# An antibody Fv against an RNA polymerase alpha C-terminal domain protein

The target was an RNA polymerase alpha subunit C-terminal domain-containing protein from *Oribacterium asaccharolyticum*.

Target sequence: MEKNLETFTPIEELHLMVRSYECLKRAGVDSVEKLKMLSEEDLANVRNLGRRNIVDIQRKLAEREEKNANEGNSVQNADEKC

Starting Fv, with each chain numbered sequentially: VH: QVQLQESGPGLVKPSETLSLTCTVSGGPLKSLLYYWGWIRQPPGKGLEWIGSISLSGTAYYNPSLKSRVTISVDTSKNQFSLKMNSMTAADTAVYYCARLRKYFSPDDDYPDPGFVNYWGQGTLVTVSS VL: QSALTQPPSVSGAPGQRVAISCTGSSANIGAGYAVHWYQQLPRTAPKLLIYGNSKRPSGVPDRFSGSQSGTSASLVITGLQPEDEADYFCQSYDSSLKAVVFGTGTKVTVL

The two are predicted to dock like this:
């Protein structure tokens, strides 16, 4: 677990499709941290989420994970150039 | 950071059952993005995927091994396990536990099974009489 | 036979370019399944090197690059260095086998 698990990242930061955003908010999933705690089965049980929405949610999470890792490396590389 | 550590016996007699456990630290097993799997490598040889499991409990096995392999999950201990029956000398290998990350191609409505982004340290299992 | 075939070995002098092929079929790479690459240093676990055909995870130098065309993929190492001496494996998914498949492996030797 990350040492900062108690942080709150609004679900809006994932830039989800409108239906995905609305369905997650209605289900009480209002943060990236809460979304990460769901299983695929939990996500499939969210009312009105279709398969395309579920895959897009997962893609956006994956993209965010990759961006966060690259920002750490970019900071190290920037220090090197200075 | 996520770490995976294999545990279990290093020596197994022919025809007996191998039982290995992977302990995951630095992150939970429950995830929308990952499968948890086992891969083996005979000494000096290549890599062979044994199988993977999602937290929904759906397991996927290499068909060449499927009849004798079971992968299971214990979320309370943050562990997943491998059982392999009817071990023979041909099963002597380093066994790795692994976290596989789903790969989401652009415009694809179905993620492919993905890649291994974390490997365990590996544990040598020797099958010997 | 193996679903993904690699040359057993390639070699190059420091600073040179080497390329490792990964030859698949219409059931795997040709079906659109991405190719991933792993580096395995002697007596260590493999390490992810390239994923999604060409993406580098954090910490992998940009002298490593991957590409895919048709039913095959390629890993290129430019500016070859002594620490690049290792085994390299490609990996994909095969829809006919319903299995994750690894390439046969390539030993890179730095002369």
């Amino acid at each position: 677990m990350e040492k900062n698990l108690e942080t709150f990242t609004p679900i809006e930061e994932l830039h989800l499709m409108v239906r995905s955003y609305e369905c997650l908010k209605r289900a009480g999933v209002d943060s990236v941290e809460k979304l990460k705690m769901l299983s695929e089965e939990d996500l499939a049980n969210v009312r009105n989420l279709g398969r395309r929405n579920i895959v897009d949610i997962q893609r956006k999470l994956a993209e965010r994970e990759e961006k966060n890792a690259n920002e750490g490396n970019s900071v190290q590389n920037a220090d090197e150039k200075c | 950071q996520v770490q995976l550590q294999e545990s279990g016996p290093g020596l197994v007699k022919p025809s007996e059952t191998l039982s290995l456990t992977c302990t995951v630290s630095g992150g939970p097993l429950k995830s929308l993005l990952y499968y948890w799997g086992w891969i083996r490598q005979p000494p000096g040889k290549g890599l062979e995927w044994i199988g993977s499991i999602s937290l929904s409990g759906t397991a996927y096995y290499n068909p060449s091994l499927k009849s004798r392999v079971t992968i299971s999950v214990d979320t309370s201990k943050n562990q997943f396990s491998l059982k392999m029956n009817s071990m023979t000398a041909a099963d002597t290998a380093v066994y790795y536990c692994a976290r596989l990350r789903k790969y989401f191609s652009p415009d694809d409505d179905y993620p492919d099974p993905g890649f291994v982004n974390y490997w365990g340290q590996g544990t040598l299992v020797t099958v010997s009489s | 036979q193996s679903a993904l075939t690699q040359p057993p070995s390639v070699s190059g002098a420091p600073g040179q370019r080497v390329a490792i092929s990964c030859t698949g079929s219409s059931a795997n790479i040709g079906a659109g399944y991405a190719v991933h690459w792993y580096q395995q240093l002697p007596r260590t676990a493999p390490k992810l090197l390239i994923y999604g055909n060409s993406k580098r995870p954090s910490g992998v130098p940009d002298r490593f690059s991957g590409s895919q065309s048709g039913t095959s993929a390629s890993l290129v190492i430019t500016g070859l260095q002594p620490e690049d001496e290792a085994d390299y494996f490609c990996q994909s998914y095969d829809s006919s086998l319903k299995a994750v498949v690894f390439g046969t492996g390539t030993k890179v030797t730095v002369l």

All structures and outcomes below were computed, and none was confirmed by experiment.

## CDR-H1 and CDR-H3 against the target

Round 1 tested heavy-chain L33H in CDR-H1, where the leucine rested against target Q58, L61 and A62. The variant was predicted to bind much more weakly, and the starting design remained the parent. No reliable binding arrangement emerged. A flat, polar imidazole probably suited this largely nonpolar patch of helix less well than a branched hydrocarbon.

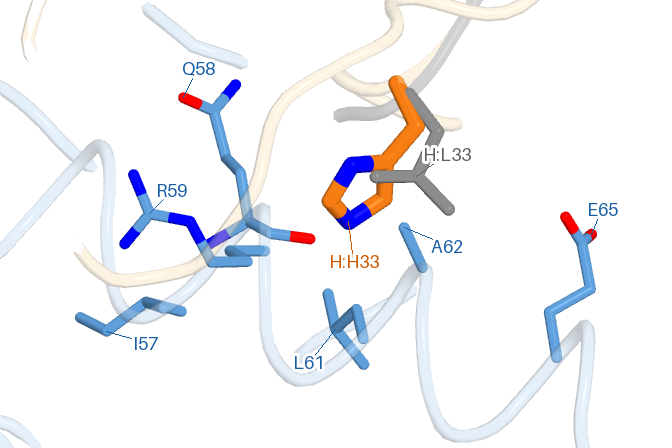
Heavy-chain L33H overlaid on the parent's pose near target Q58, L61 and A62, with the old side chain in gray, the new one in orange and target residues in blue. Each close-up shows one of several predicted models, with close polar atoms joined by dashes; only those that persist from model to model count as bonds in the text.

In round 2, heavy-chain F104S replaced a CDR-H3 phenylalanine that lay across target Q58, R59 and A62. This was expected to hurt badly and was dropped. The antibody could not be placed with confidence, likely because serine was too small to cover the alanine and the aliphatic stems of the glutamine and arginine.

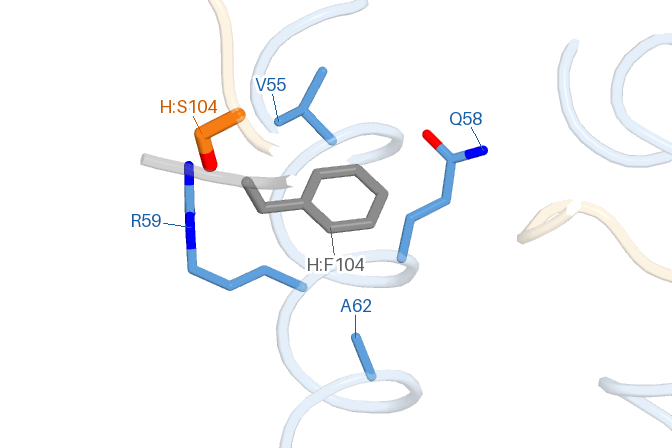
Heavy-chain F104S overlaid on the parent's pose, with target V55, Q58, R59 and A62.

Round 3 tried heavy-chain F104N at the same contact with target Q58, R59 and A62. Predicted binding was again far weaker, so the phenylalanine stayed. Asparagine, though larger than serine, also left the pose uncertain. Together the two results suggested that this site needed a broad hydrophobic surface, which neither polar side chain supplied.

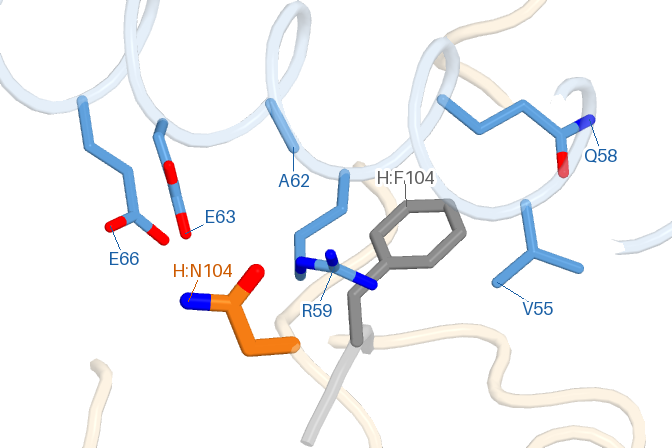
Heavy-chain F104N beside target V55, Q58, R59 and A62.

Round 4 returned to CDR-H1 with heavy-chain L32S. The leucine touched target L35, L38, S39, E40 and L43, and its backbone hydrogen-bonded to target Q58. The variant was predicted to bind more tightly and became the parent.

Serine gave up target L35 and L43 but formed a backbone-to-backbone hydrogen bond with target L38. It sat against target S39, E40 and Q58 and kept the bond to Q58. Nearby, heavy-chain P28 came to rest on target M37, while heavy-chain K30 lost its hydrogen bond to the M37 backbone and its contact with L38. The smaller side chain may have let the two main chains approach closely enough to pair.

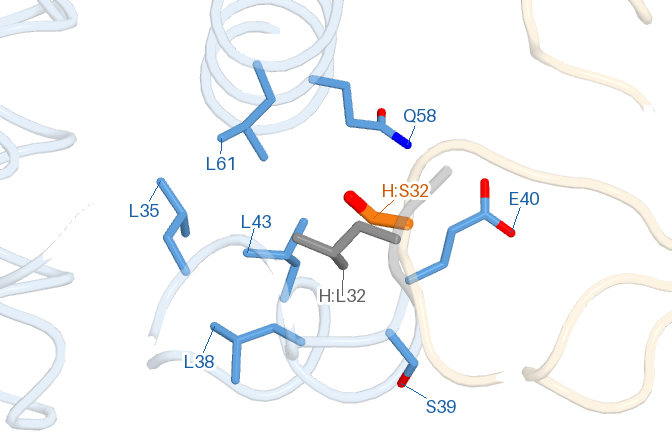
Heavy-chain L32S among target L35, L38, S39, E40, L43 and Q58.

Heavy-chain K102Y, in round 5, replaced a CDR-H3 lysine that formed a salt bridge with target E40. The substitution was expected to hurt severely and was discarded. It yielded no trustworthy pose. Losing the positive charge opposite the glutamate was a plausible cause, although the bulk of the ring could also have contributed.

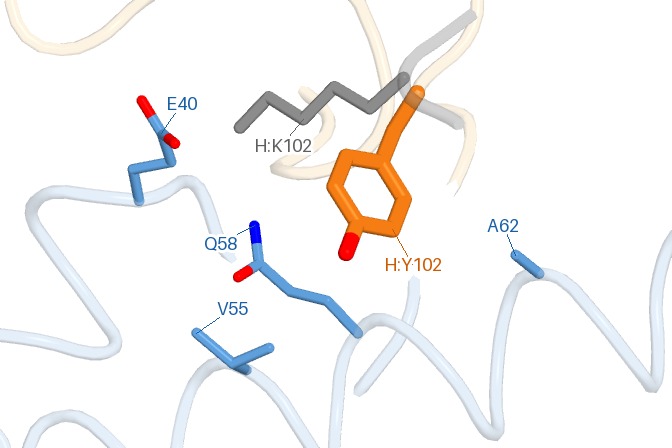
Heavy-chain K102Y overlaid on the parent's pose, with target E40, V55, Q58 and A62.

## Further along CDR-H3

Round 6 made heavy-chain P111Y, at a proline that only grazed target V55. Tighter binding was predicted, and the substitution was carried forward. The tyrosine lay against target E40 and hydrogen-bonded to it, the pose shifted, and heavy-chain Y110 lost contact with target R51. A long side chain ending in a hydroxyl donor probably reached a carboxylate that proline could not, though the shift made it hard to credit that bond alone.

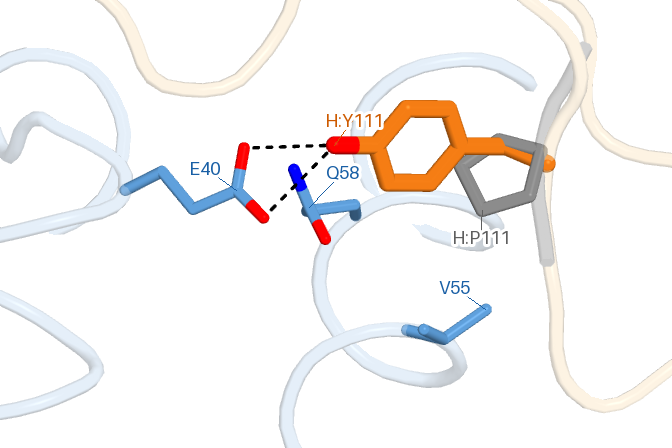
Heavy-chain P111Y with target E40, V55 and Q58.

In round 7 the substitution was heavy-chain D108S, at a residue whose backbone hydrogen-bonded to target R59. Predicted binding was about the same, and the parent was kept. Serine preserved the bond, as was reasonable for a contact made through the main chain. Heavy-chain Y111 no longer packed against target E40, at no evident cost.

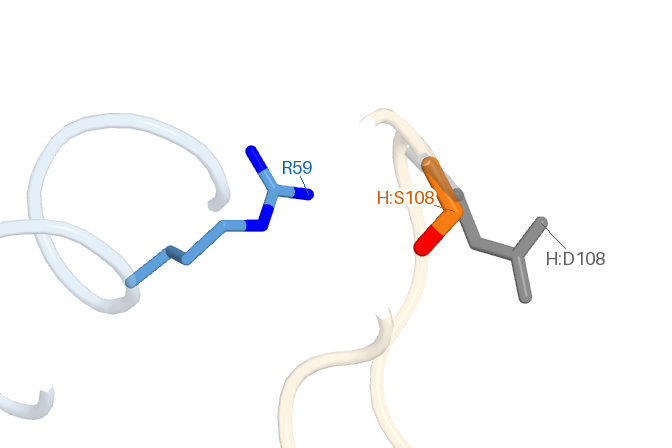
Heavy-chain D108S next to target R59.

Round 8 tested heavy-chain S105P, at another residue whose backbone hydrogen-bonded to target R59. It was expected to help, and this variant became the parent. The backbone bond survived, and heavy-chain R99 gained a salt bridge with target E65. Since proline added no contact of its own, it may have worked by stiffening the loop in a suitable shape directly after heavy-chain F104.

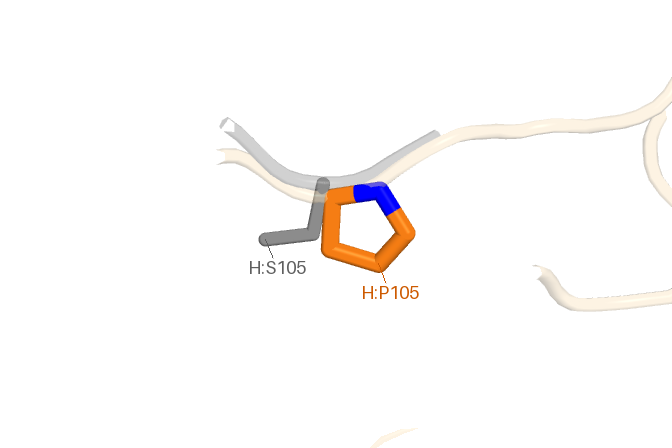
Heavy-chain S105P, with no target residue close enough to be drawn.

## The periphery and the R59 contact

Round 9 moved to CDR-L3 with light-chain K98S, where the lysine had no consistent contact with the target. The variant was predicted to bind about as tightly as the parent and was set aside. Serine made no steady contact either. The salt bridge between heavy-chain R99 and target E65 disappeared, which suggested that it had contributed little in round 8.

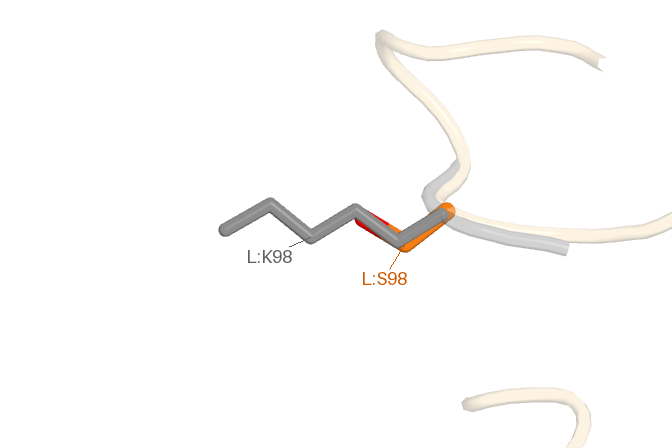
Light-chain K98S, with no target residue within drawing range.

Round 10 repeated heavy-chain D108S, at the backbone contact with target R59, on the parent that now carried heavy-chain P105. It was expected neither to help nor to hurt, and was not adopted. Serine kept its bond to target R59, while heavy-chain P105 lost its own. Heavy-chain R99 parted from target E65, and light-chain S58 from target N70, so these contacts looked dispensable in this setting.

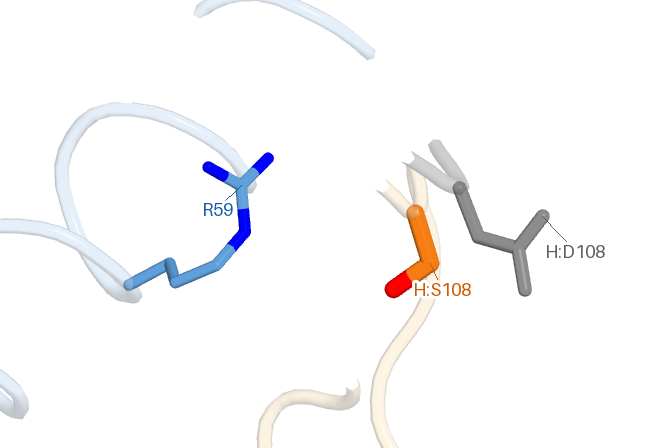
Heavy-chain D108S and target R59.

Heavy-chain L55A, in round 11, shortened a CDR-H2 leucine that had no lasting contact with the target. This variant was predicted to bind more tightly and took over as the parent. Alanine had no steady target contact either, and the contacts did not explain the gain.

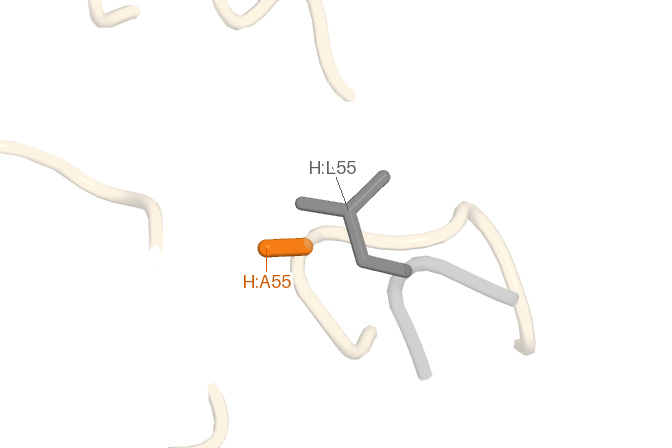
Heavy-chain L55A, with no target residue near enough to show.

Round 12 applied heavy-chain D108S to the new parent, in which the aspartate backbone still bonded to target R59. Once more predicted binding held level, and the aspartate stayed. The backbone bond persisted, and heavy-chain D109 gained a salt bridge with target R51 without apparent benefit. Across three parents, the charge at heavy-chain position 108 had seemed unnecessary despite the nearby arginine.

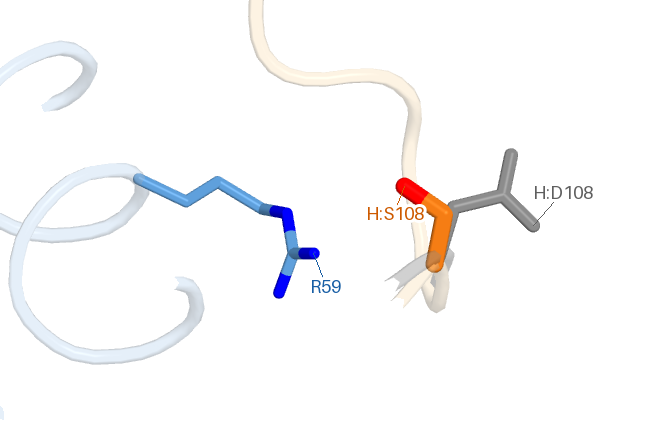
Heavy-chain D108S shown with target R59.

In round 13, light-chain Y51F removed the hydroxyl from a framework tyrosine that both leaned on target E66 and hydrogen-bonded to it. No appreciable change in binding was predicted, so the parent stood. Phenylalanine kept the packing without the hydrogen bond, and heavy-chain R101 also packed against target E66. The hydroxyl therefore appeared optional, perhaps because water could replace it at the edge of the interface.

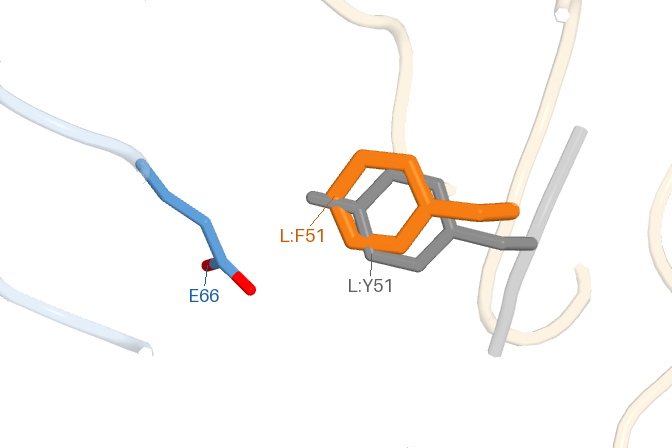
Light-chain Y51F against target E66.

## The CDR1 loops and the CDR-H3 turn

Round 14 tested heavy-chain S32D. The serine nestled against target S39, E40 and Q58, with backbone hydrogen bonds to target L38 and Q58. Much weaker binding was predicted, and serine was retained. No dependable pose was found. Aspartate would have put a negative charge near target E40 and E41, probably causing repulsion. With round 4, this suggested that the position preferred a small, uncharged residue.

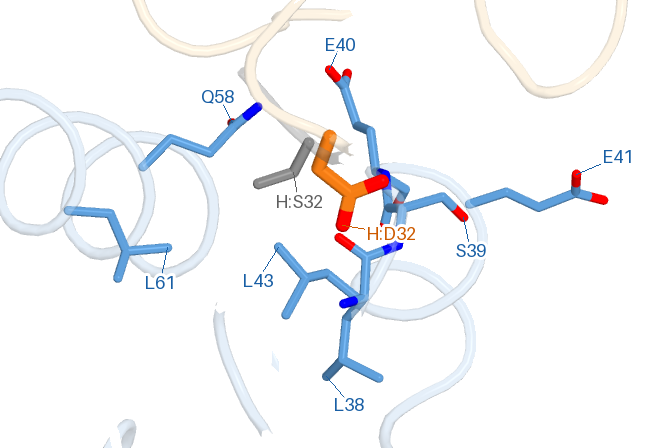
Heavy-chain S32D overlaid on the parent's pose, with target L38, S39, E40, E41 and Q58.

Light-chain Y33N, in round 15, changed a CDR-L1 tyrosine with no stable target contact. Its expected effect was negligible, and it was not kept. Asparagine likewise made no steady contact, which probably explained the tolerance. Elsewhere, heavy-chain R101 packed against target E66 and heavy-chain Y111 against target V55, with no clear gain.

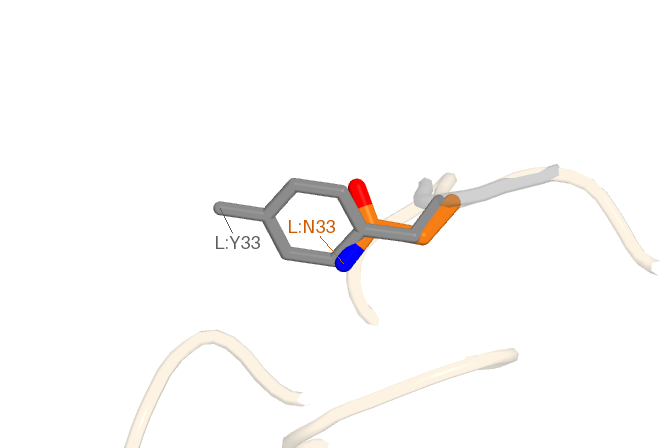
Light-chain Y33N, with no target residue close enough to appear.

Round 16 made heavy-chain Y34P in CDR-H1, where the tyrosine hydrogen-bonded to target E65. The variant was predicted to bind far more weakly and was rejected. Proline had no steady contact with the target. Heavy-chain S32 lost its backbone bond to target Q58 and heavy-chain Y111 its packing on target E40, while heavy-chain K102 gained a hydrogen bond to Q58. Proline may have distorted CDR-H1 as well as removing the bond to E65, and this substitution could not separate the two effects.

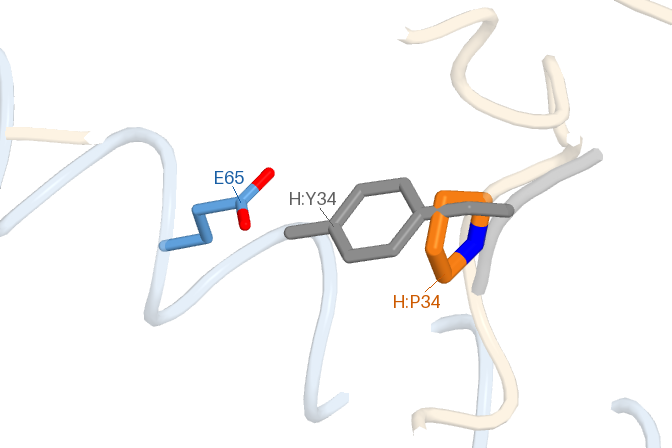
Heavy-chain Y34P near target E65.

Round 17 tested heavy-chain P106M, at a CDR-H3 proline that just brushed target R59. Binding was predicted to be essentially unchanged, and the proline stayed. Methionine made equally little contact with R59, so its extra length apparently found no useful surface. Heavy-chain D109 gained a salt bridge with target R52, to no visible advantage.

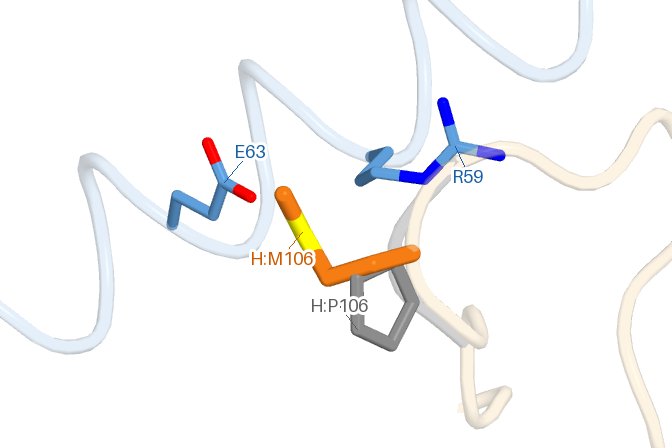
Heavy-chain P106M with target R59 and E63.

## The resulting interface

The best design was the round 11 parent, carrying heavy-chain L32S/L55A/S105P/P111Y. It was predicted to bind much more tightly than the starting Fv, and its interface was modelled with confidence.

Final sequence: VH: QVQLQESGPGLVKPSETLSLTCTVSGGPLKSSLYYWGWIRQPPGKGLEWIGSISASGTAYYNPSLKSRVTISVDTSKNQFSLKMNSMTAADTAVYYCARLRKYFPPDDDYYDPGFVNYWGQGTLVTVSS VL: QSALTQPPSVSGAPGQRVAISCTGSSANIGAGYAVHWYQQLPRTAPKLLIYGNSKRPSGVPDRFSGSQSGTSASLVITGLQPEDEADYFCQSYDSSLKAVVFGTGTKVTVL

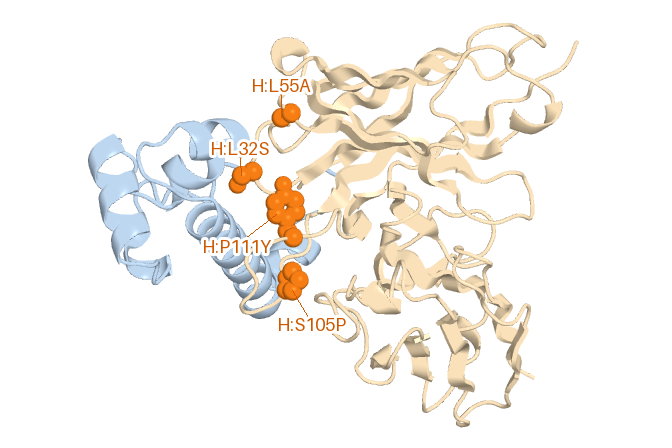
The whole final complex, with the target in pale blue, the binder in pale orange and side chains that differ from the start as orange spheres.

The predictions favored hydrophobic cover on the target helix around Q58, R59, L61 and A62, supplied by leucine at heavy-chain position 33 and phenylalanine at 104. Beside the target's L38 to E40 stretch, they favored a small, neutral residue at heavy-chain position 32 that allowed backbone pairing.

The target's acidic residues were met by positive charges and hydrogen-bond donors. Heavy-chain K102 and Y111 engaged target E40, and heavy-chain Y34 engaged target E65. Heavy-chain K30 paired with target D42, and heavy-chain R101 with target E65 and E66, though neither was varied. Proline at heavy-chain position 105 and alanine at 55 were also favored, without new side-chain contacts of their own. Heavy-chain positions 106 and 108 and light-chain positions 33, 51 and 98 tolerated the substitutions tried.

The predictions argued against polar replacements at heavy-chain positions 33 and 104, a negative charge at 32, proline at 34, and trading the lysine at 102 for tyrosine.